The target is a ribosomal protein eL8/eL30/eS12/Gadd45 domain-containing protein: MLSEEIQSAVKGKNAVIGYKESVKFIKLSSPKLIVVANNIQQEKREEIEQNAKLSKSGFEIFEGTSRELGTFCGVPYPVSVLVVKG

The starting binder is an antibody Fv: VH: EVQLVQSGAEVKKPGSSVKVSCKASGGTFSDYAISWVRQAPGQGLEWMGGISQLIGLTNYAQKFQGRVTITADESTSTAYMELSSLRSEDTAVYYCARGLEYGSSTSDGFGSWGQGTLVTVSS VL: NFMLTQPHSVSESPGKTVTISCTRSSGSFGGGPVYWYQQRPGSAPTTVIYRGNKRLSGVPDRFSGSIDSSSNSASLTISGLKTEDEADYYCQSRDFFLGVAVFGGGTKLTVL

Predicted starting complex, target first:
Amino acid sequence: MLSEEIQSAVKGKNAVIGYKESVKFIKLSSPKLIVVANNIQQEKREEIEQNAKLSKSGFEIFEGTSRELGTFCGVPYPVSVLVVKG
Amino acid sequence: EVQLVQSGAEVKKPGSSVKVSCKASGGTFSDYAISWVRQAPGQGLEWMGGISQLIGLTNYAQKFQGRVTITADESTSTAYMELSSLRSEDTAVYYCARGLEYGSSTSDGFGSWGQGTLVTVSS
Amino acid sequence: NFMLTQPHSVSESPGKTVTISCTRSSGSFGGGPVYWYQQRPGSAPTTVIYRGNKRLSGVPDRFSGSIDSSSNSASLTISGLKTEDEADYYCQSRDFFLGVAVFGGGTKLTVL
Repeated sequence: MLSEEIQSAVKGKNAVIGYKESVKFIKLSSPKLIVVANNIQQEKREEIEQNAKLSKSGFEIFEGTSRELGTFCGVPYPVSVLVVKG
Repeated sequence: EVQLVQSGAEVKKPGSSVKVSCKASGGTFSDYAISWVRQAPGQGLEWMGGISQLIGLTNYAQKFQGRVTITADESTSTAYMELSSLRSEDTAVYYCARGLEYGSSTSDGFGSWGQGTLVTVSS
Repeated sequence: NFMLTQPHSVSESPGKTVTISCTRSSGSFGGGPVYWYQQRPGSAPTTVIYRGNKRLSGVPDRFSGSIDSSSNSASLTISGLKTEDEADYYCQSRDFFLGVAVFGGGTKLTVL
């Protein structure tokens, strides 16, 4: 289950949570999976998608807003981007 | 432009297995998910499952769990779908389809479709 | 786990506009993981709309897609209807958590 993989990574501290931190990790490393909230700005989504191609990373649009993704991850704040390190 | 070319039609007996191939050309094979979708005569489209090599994930529809195996061979740019314990109800055209968007899961939308493979299961 | 419901058939005259609906039984379409496929008799499906409202390259601009959050439905609209548009049309979405694709039952479009 993709959802279980994301939640397991967050619990196991194998995830990067947040836009700035995730973009930095993507540019410096090759993450397994990149997840964006469905309400992310289109320009930001396209940039991340292009970086995913360059790093050969999986890319998913979460079926929920940044608030819902934050809740899904068990954090008290909106999450627009997260990364599963692999 | 990606082209998906499938293996030819097959006639099978009940209880046997079939393995359909799907060769991708003109693109980066492992960067996109490959799914299998079937269509019984006069019926709609039914997703069977798919494989994402980039994520390392294989998913199956619950209806086919235990009977379907989907694999991929990067060296030949070929995906395979094997359906076992065939019944007459498995008579259908089987399509492979490639994910539309880079790196997407096997359940995302499809951009390219194979020509279809007719599998007929009869006594 | 949800279903996508489409009308079984629709018909309209050449030059007119037709709308094909796709209603999701539970959960929201959200940001638009809705896809539309055209299938002519004897042929493989082809993709016409992705992400709810975006046309695939080569698809005429008389094809458009939309999502209505209030009715939890997606629509494919074909204006300036041509006889060559006569086909079966399928909507598709996904269950993100289960990792499965879900197709609507399909709609036969007849151009009178």

The site centres on a target strand, Gly58 to Phe62, and nearby loops and helices. VH Gly103 pairs with the backbone of target Phe59, while VL Arg94 forms salt bridges with target Glu60 and Glu63. VH Tyr102 rests against target Ala52 and Lys53, and VL Phe96 and Phe97 cover a hydrophobic patch that includes target Leu2, Phe62 and Phe72.

Binder residues are marked VH or VL, and all others are the target's. Numbering runs sequentially along each chain. The structures and binding changes here are computed predictions, not observations. Each mutant is built on and compared with the best design so far, called the template.

## Mutant 1: VH I55L

VH I55L brings essentially no change in predicted affinity. Both isomers lean on target Leu33, so this hydrophobic contact seems indifferent to where the side chain branches. The template keeps isoleucine.

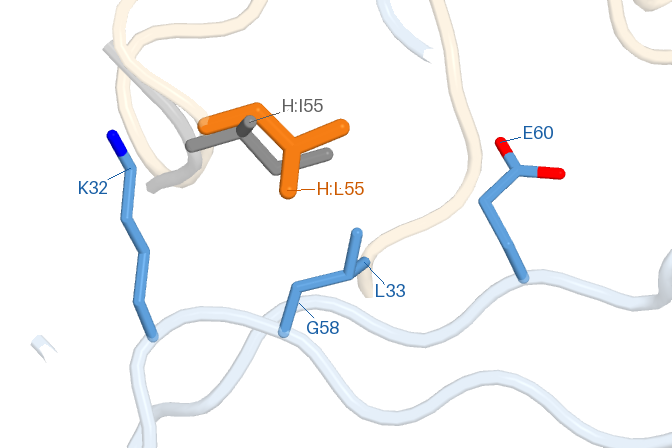
VH I55L, with the old side chain in gray, the new one in orange, and target Lys32, Leu33, Gly58 and Glu60 in blue. In every panel, a dashed line is a polar contact in that particular model; the description keeps to bonds found in a majority of the models.

## Mutant 2: VL P33F

VL P33F makes the Fv a far stronger predicted binder. The proline in CDR-L1 only grazes Glu63, whereas phenylalanine reaches Ile61 on the central strand. Covering that hydrophobic side chain probably explains the gain. This mutant becomes the template.

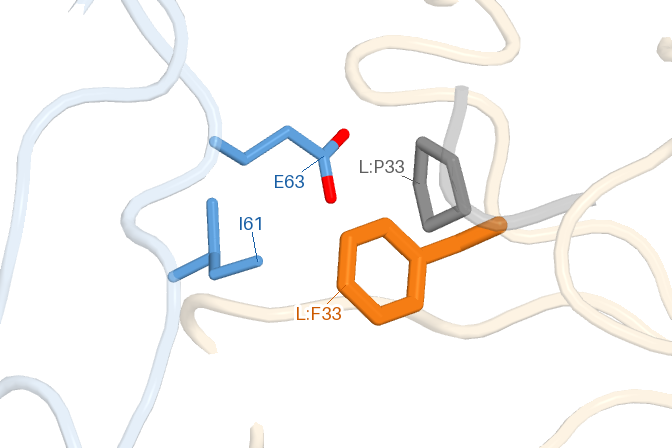
VL P33F beside target Ile61 and Glu63.

## Mutant 3: VH I55L and VL F97H/L98Y

With VH I55L and VL F97H/L98Y, the Fv should bind less tightly than the template. VL His97 keeps Ser3 and Phe72 but loses Phe62, and VH Leu57 parts from Leu2. The other mutated residues retain their partners, Leu33 and Met1. Poorer coverage of the hydrophobic patch is a plausible cause, and nothing is carried forward.

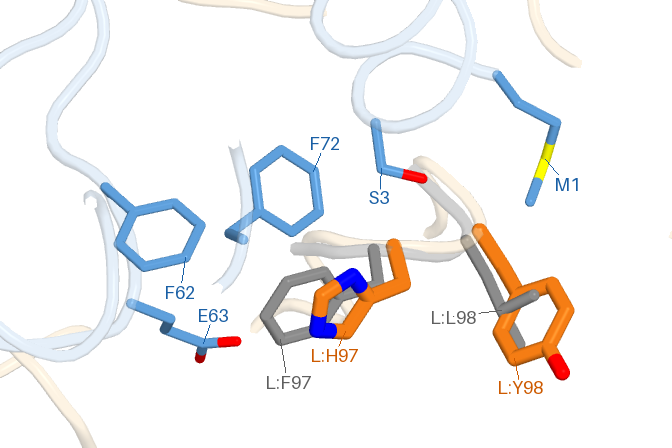
VL F97H/L98Y with target Met1, Ser3, Phe62 and Phe72.

## Mutant 4: VL L98I

The modelled affinity of VL L98I is about the same as the template's. Either side chain lies against Met1 at the target's N-terminus, and no new contact appears. Leucine stays.

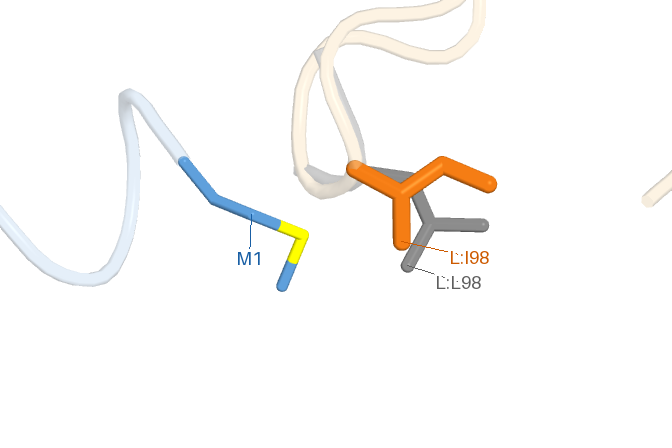
VL L98I next to target Met1.

## Mutant 5: VH S104K

Predicted binding by VH S104K surpasses that of the template. Serine at this CDR-H3 position just brushes Phe59 and Glu60, while the longer lysine lies against Glu60. Its positive charge may suit that acidic neighbour, although no salt bridge appears. Elsewhere, VH Tyr102 settles against Ser57, and VL Phe33 and Arg94 against target Glu63. The lysine is kept.

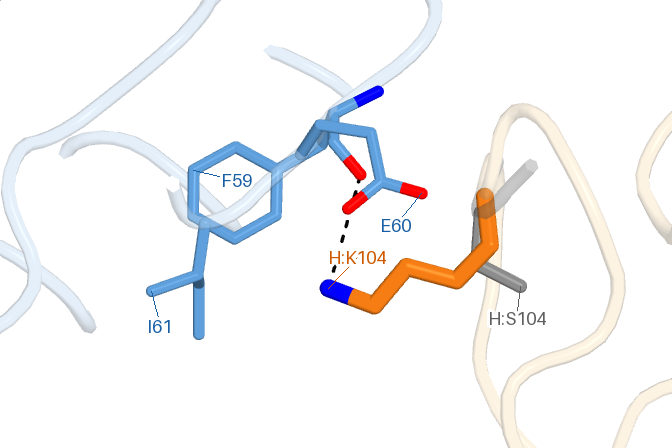
VH S104K alongside target Phe59, Glu60 and Ile61.

## Mutant 6: VH I55T and VL F33S/R94L

The computed effect of VH I55T with VL F33S/R94L is strongly negative for binding. Replacing VL Arg94 removes the salt bridges to Glu60 and Glu63 and a hydrogen bond to the Ile61 backbone. VL Ser33 no longer reaches Ile61, and VH Thr55 only skims Leu33. Any of these losses could matter, and the template stands.

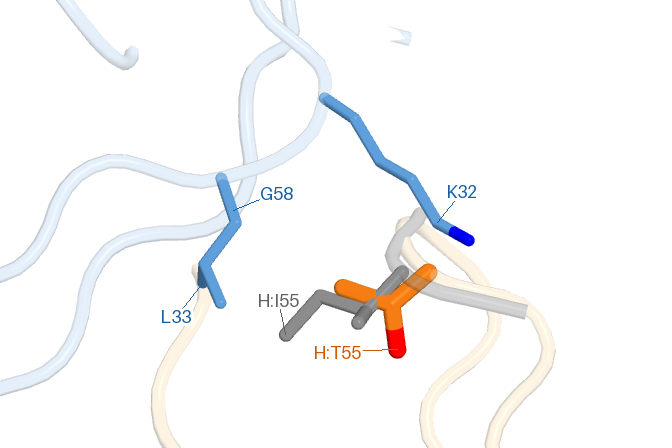
VH I55T near target Lys32, Leu33 and Gly58.

## Mutant 7: VH Y102W/K104Y and VL L98W

VH Y102W/K104Y with VL L98W gives a large loss in predicted affinity. VH Trp102 stays against the helix but lacks the tyrosine's hydrogen bonds to the Ala52 and Ser57 backbones. VH Tyr104 trades Glu60 for Phe59, Ile61 and a hydrogen bond to Glu49, while VL Trp98 remains on Met1. Added bulk or the lost charge may outweigh the new contacts. All three are dropped.

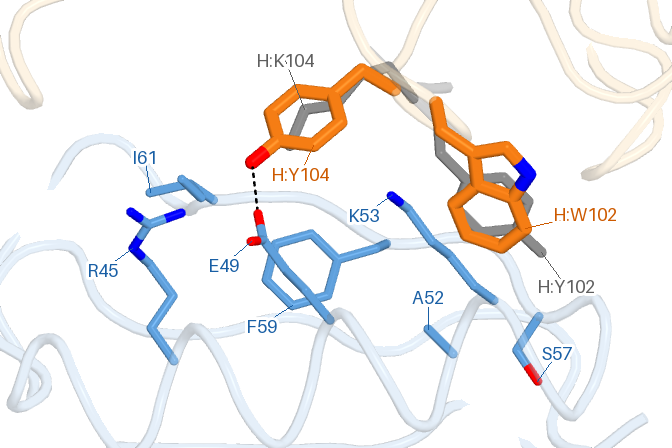
VH Y102W/K104Y among target Glu49, Ala52, Lys53, Ser57, Phe59 and Ile61.

## Mutant 8: VH Y102D and VL F97L

VH Y102D with VL F97L leaves a far weaker predicted binder. VH Asp102 gains a salt bridge to Lys53 but gives up Ala52 and Ser57. VL Leu97 loses Phe62, and VH Lys104 comes away from Glu60. The new charge pair apparently cannot make up for two missing aromatic rings, and neither mutation is kept.

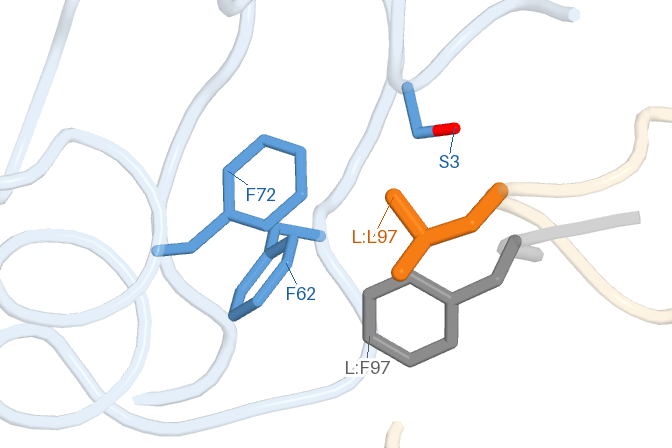
VL F97L with target Ser3, Phe62 and Phe72.

## Mutant 9: VH L54I/Y102F

VH L54I/Y102F is expected to bind about as well as the template, which stays unchanged. VH Ile54 holds Lys56 and adds Ser57. VH Phe102 sits against Lys53 and Lys56, without the tyrosine's hydrogen bonds. This suggests the ring matters more than its hydroxyl, unless the isoleucine is compensating.

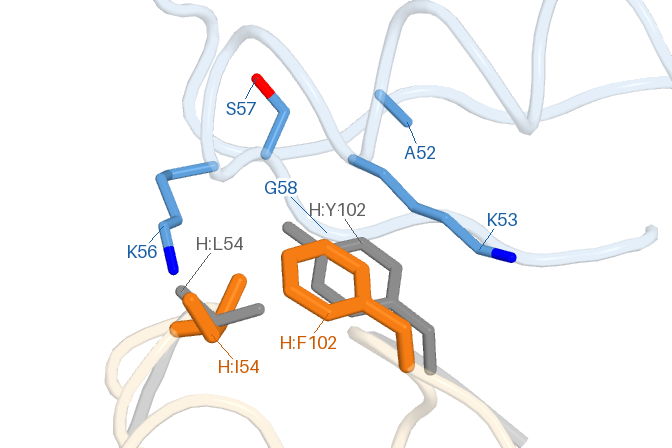
VH L54I/Y102F around target Ala52, Lys53, Lys56 and Ser57.

## Mutant 10: VH G99D/L100V/K104T

The modelled affinity of VH G99D/L100V/K104T is far lower than the template's. The mutant cannot be placed reliably on the target, so contacts offer no explanation. In the template, only VH Lys104 of these three touches the target steadily. Replacing the glycine might distort CDR-H3, but that is conjecture. The set is discarded.

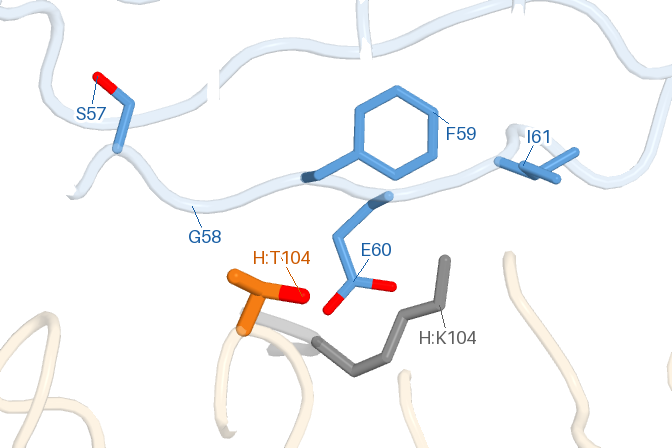
VH K104T with the target stretch from Ser57 to Ile61.

## Mutant 11: VL G99W

Predicted binding by VL G99W trails the template's by a wide margin. The glycine has no lasting contact, and tryptophan reaches Leu2. However, VH Leu57 loses its own contact with Leu2, and VH Tyr102 no longer nestles against Ser57. The large ring probably crowds the interface, so glycine stays.

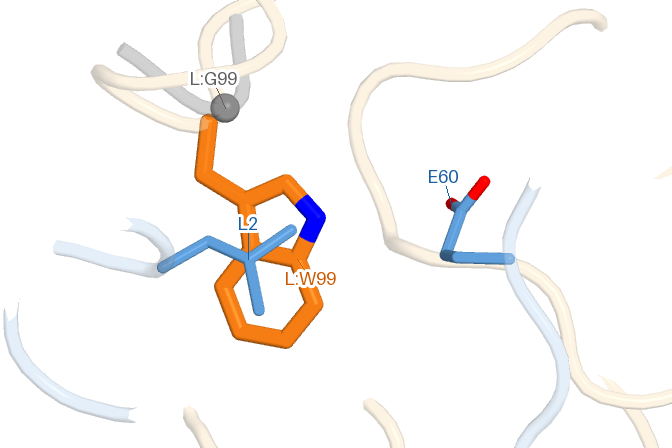
VL G99W near target Leu2 and Glu60.

## Mutant 12: VH Y102W/S105W and VL F96Y

The computed outcome of VH Y102W/S105W with VL F96Y is negative for binding. VL Tyr96 retains Phe62 and Glu63 but lets go of Leu2, Ile6, Glu60 and Ile61, perhaps because its hydroxyl suits the hydrophobic patch poorly. VH Trp105 gains Leu2 at the cost of a side-chain hydrogen bond to Glu60, and VH Trp102 again lacks the tyrosine's hydrogen bonds. None is retained.

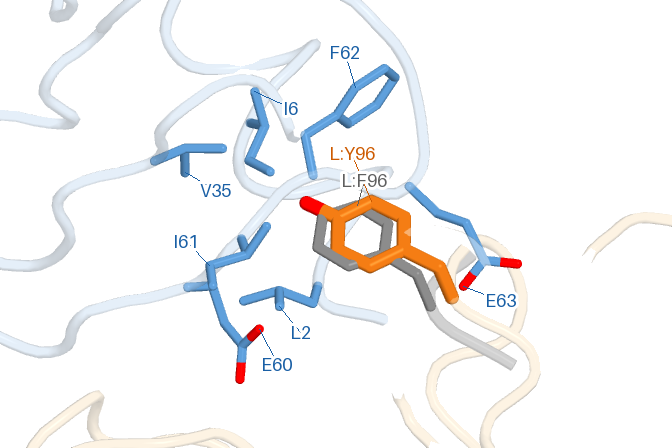
VL F96Y among target Leu2, Ile6, Glu60, Ile61, Phe62 and Glu63.

## Mutant 13: VH Y102W and VL G99R

VH Y102W with VL G99R produces a steep drop in predicted affinity. VL Arg99 touches Leu2 and forms a salt bridge with Glu5, but VH Trp102 holds only Ala52 and Lys53. VH Ile55, Leu57 and Lys104 also lose their contacts. Crowding at VL 99 may again contribute, and the template is unchanged.

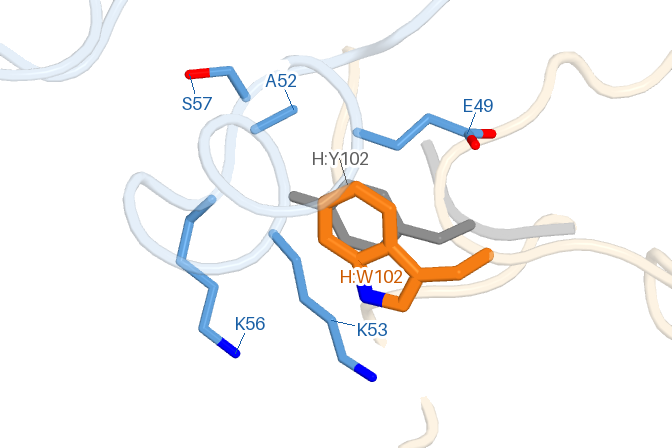
VH Y102W beside target Ala52, Lys53, Lys56 and Ser57.

## Mutant 14: VH L100V and VL G30R

VH L100V with VL G30R yields a stronger predicted binder. Where glycine hardly meets Glu63, VL Arg30 lies along it and forms a salt bridge with Glu68. VH 100 has no steady contact before or after, so the arginine is the likelier source of the gain, though it is not tested alone. Both join the template.

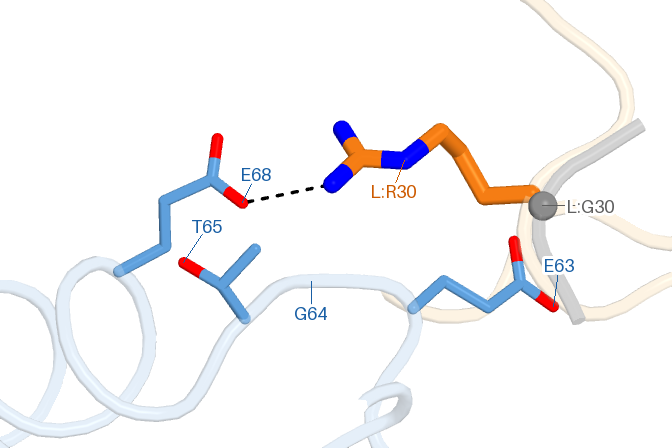
VL G30R with target Glu63, Gly64, Thr65 and Glu68.

## Mutant 15: VH T106S/D108T and VL G99S

With VH T106S/D108T and VL G99S, the Fv is expected to bind more tightly than the template. VL Ser99 adds a hydrogen bond to the Leu2 backbone with little extra bulk. VH Thr108 brushes Glu60, and removing the aspartate may ease repulsion there. VH 106 stays out of contact. VH Tyr102 gains Phe59, although some packing on Ile6 and Glu60 is lost. All three are kept, with the credit undivided.

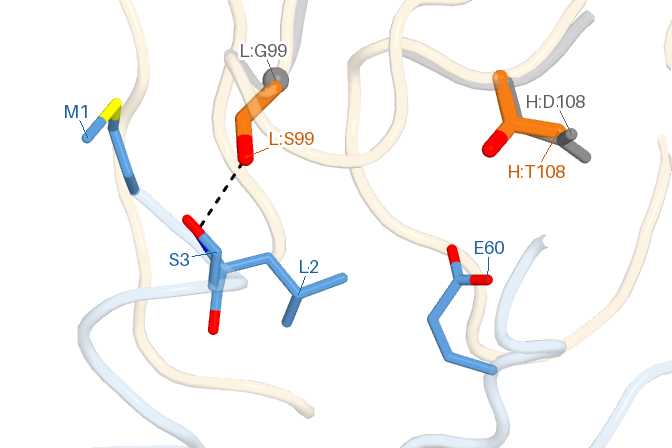
VL G99S and VH D108T with target Met1, Leu2, Ser3 and Glu60.

## Mutant 16: VH D31A

The modelled affinity of VH D31A roughly matches the template's. The CDR-H1 salt bridge to Lys56 disappears, as does the contact between VH Leu54 and that lysine, while VL Phe96 regains Ile6. The salt bridge seems to add little on balance. Aspartate stays.

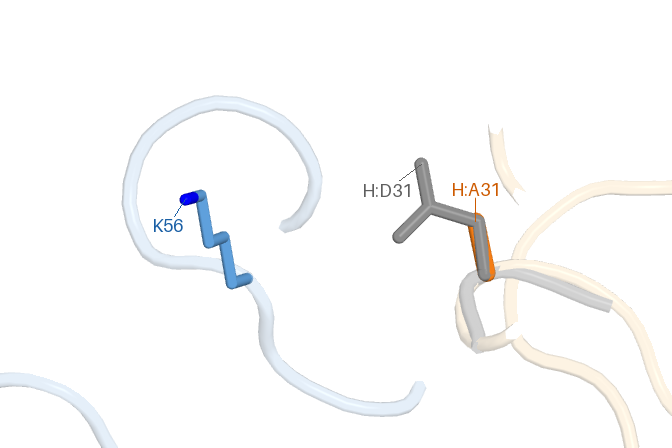
VH D31A next to target Lys56.

## What this target wants

The best design is mutant 15, which carries VH L100V/S104K/T106S/D108T and VL G30R/P33F/G99S. It is predicted to bind far better than the starting Fv, with a confidently modelled interface.

Its sequence is: VH: EVQLVQSGAEVKKPGSSVKVSCKASGGTFSDYAISWVRQAPGQGLEWMGGISQLIGLTNYAQKFQGRVTITADESTSTAYMELSSLRSEDTAVYYCARGVEYGKSSSTGFGSWGQGTLVTVSS VL: NFMLTQPHSVSESPGKTVTISCTRSSGSFRGGFVYWYQQRPGSAPTTVIYRGNKRLSGVPDRFSGSIDSSSNSASLTISGLKTEDEADYYCQSRDFFLSVAVFGGGTKLTVL

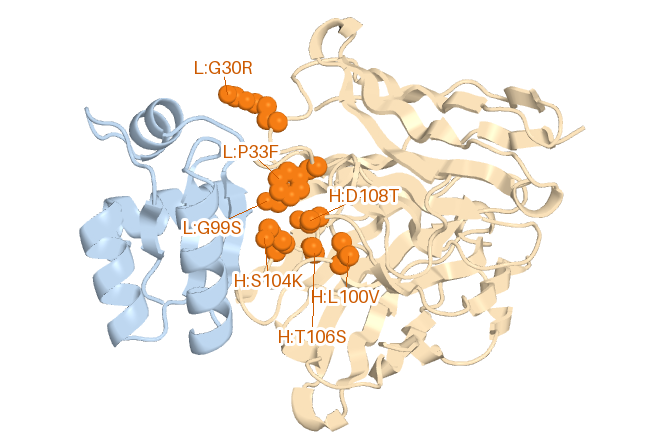
The final complex, with the target in pale blue, the binder in pale orange and the side chains changed from the start as orange spheres.

The predictions favor a binder that follows the central strand and complements the acidic residues around it. VH Gly103 and Ser105 supply hydrogen bonds to target Phe59 and Glu60. Long, positive side chains at VH 104, VL 94 and VL 30 meet Glu60, Glu63 and Glu68.

They also favor aromatic rings on the hydrophobic surfaces. The clearest single gain is VL Phe33 on Ile61. Phenylalanines at VL 96 and 97 cover the patch around Phe62, and tyrosine, or perhaps phenylalanine, at VH 102 fits against the helix at Lys53. VH 55 and VL 98 accept either leucine or isoleucine, while VL 99 does best with something small, such as serine.

The clearest thing to avoid is bulk at VL 99. Tryptophan or aspartate at VH 102 and replacements at VL 94, 96 or 97 also accompany weaker predicted binding, though each is tested only alongside other mutations. A new contact, even a salt bridge, seems to be worth little if making it unsettles the core of the interface.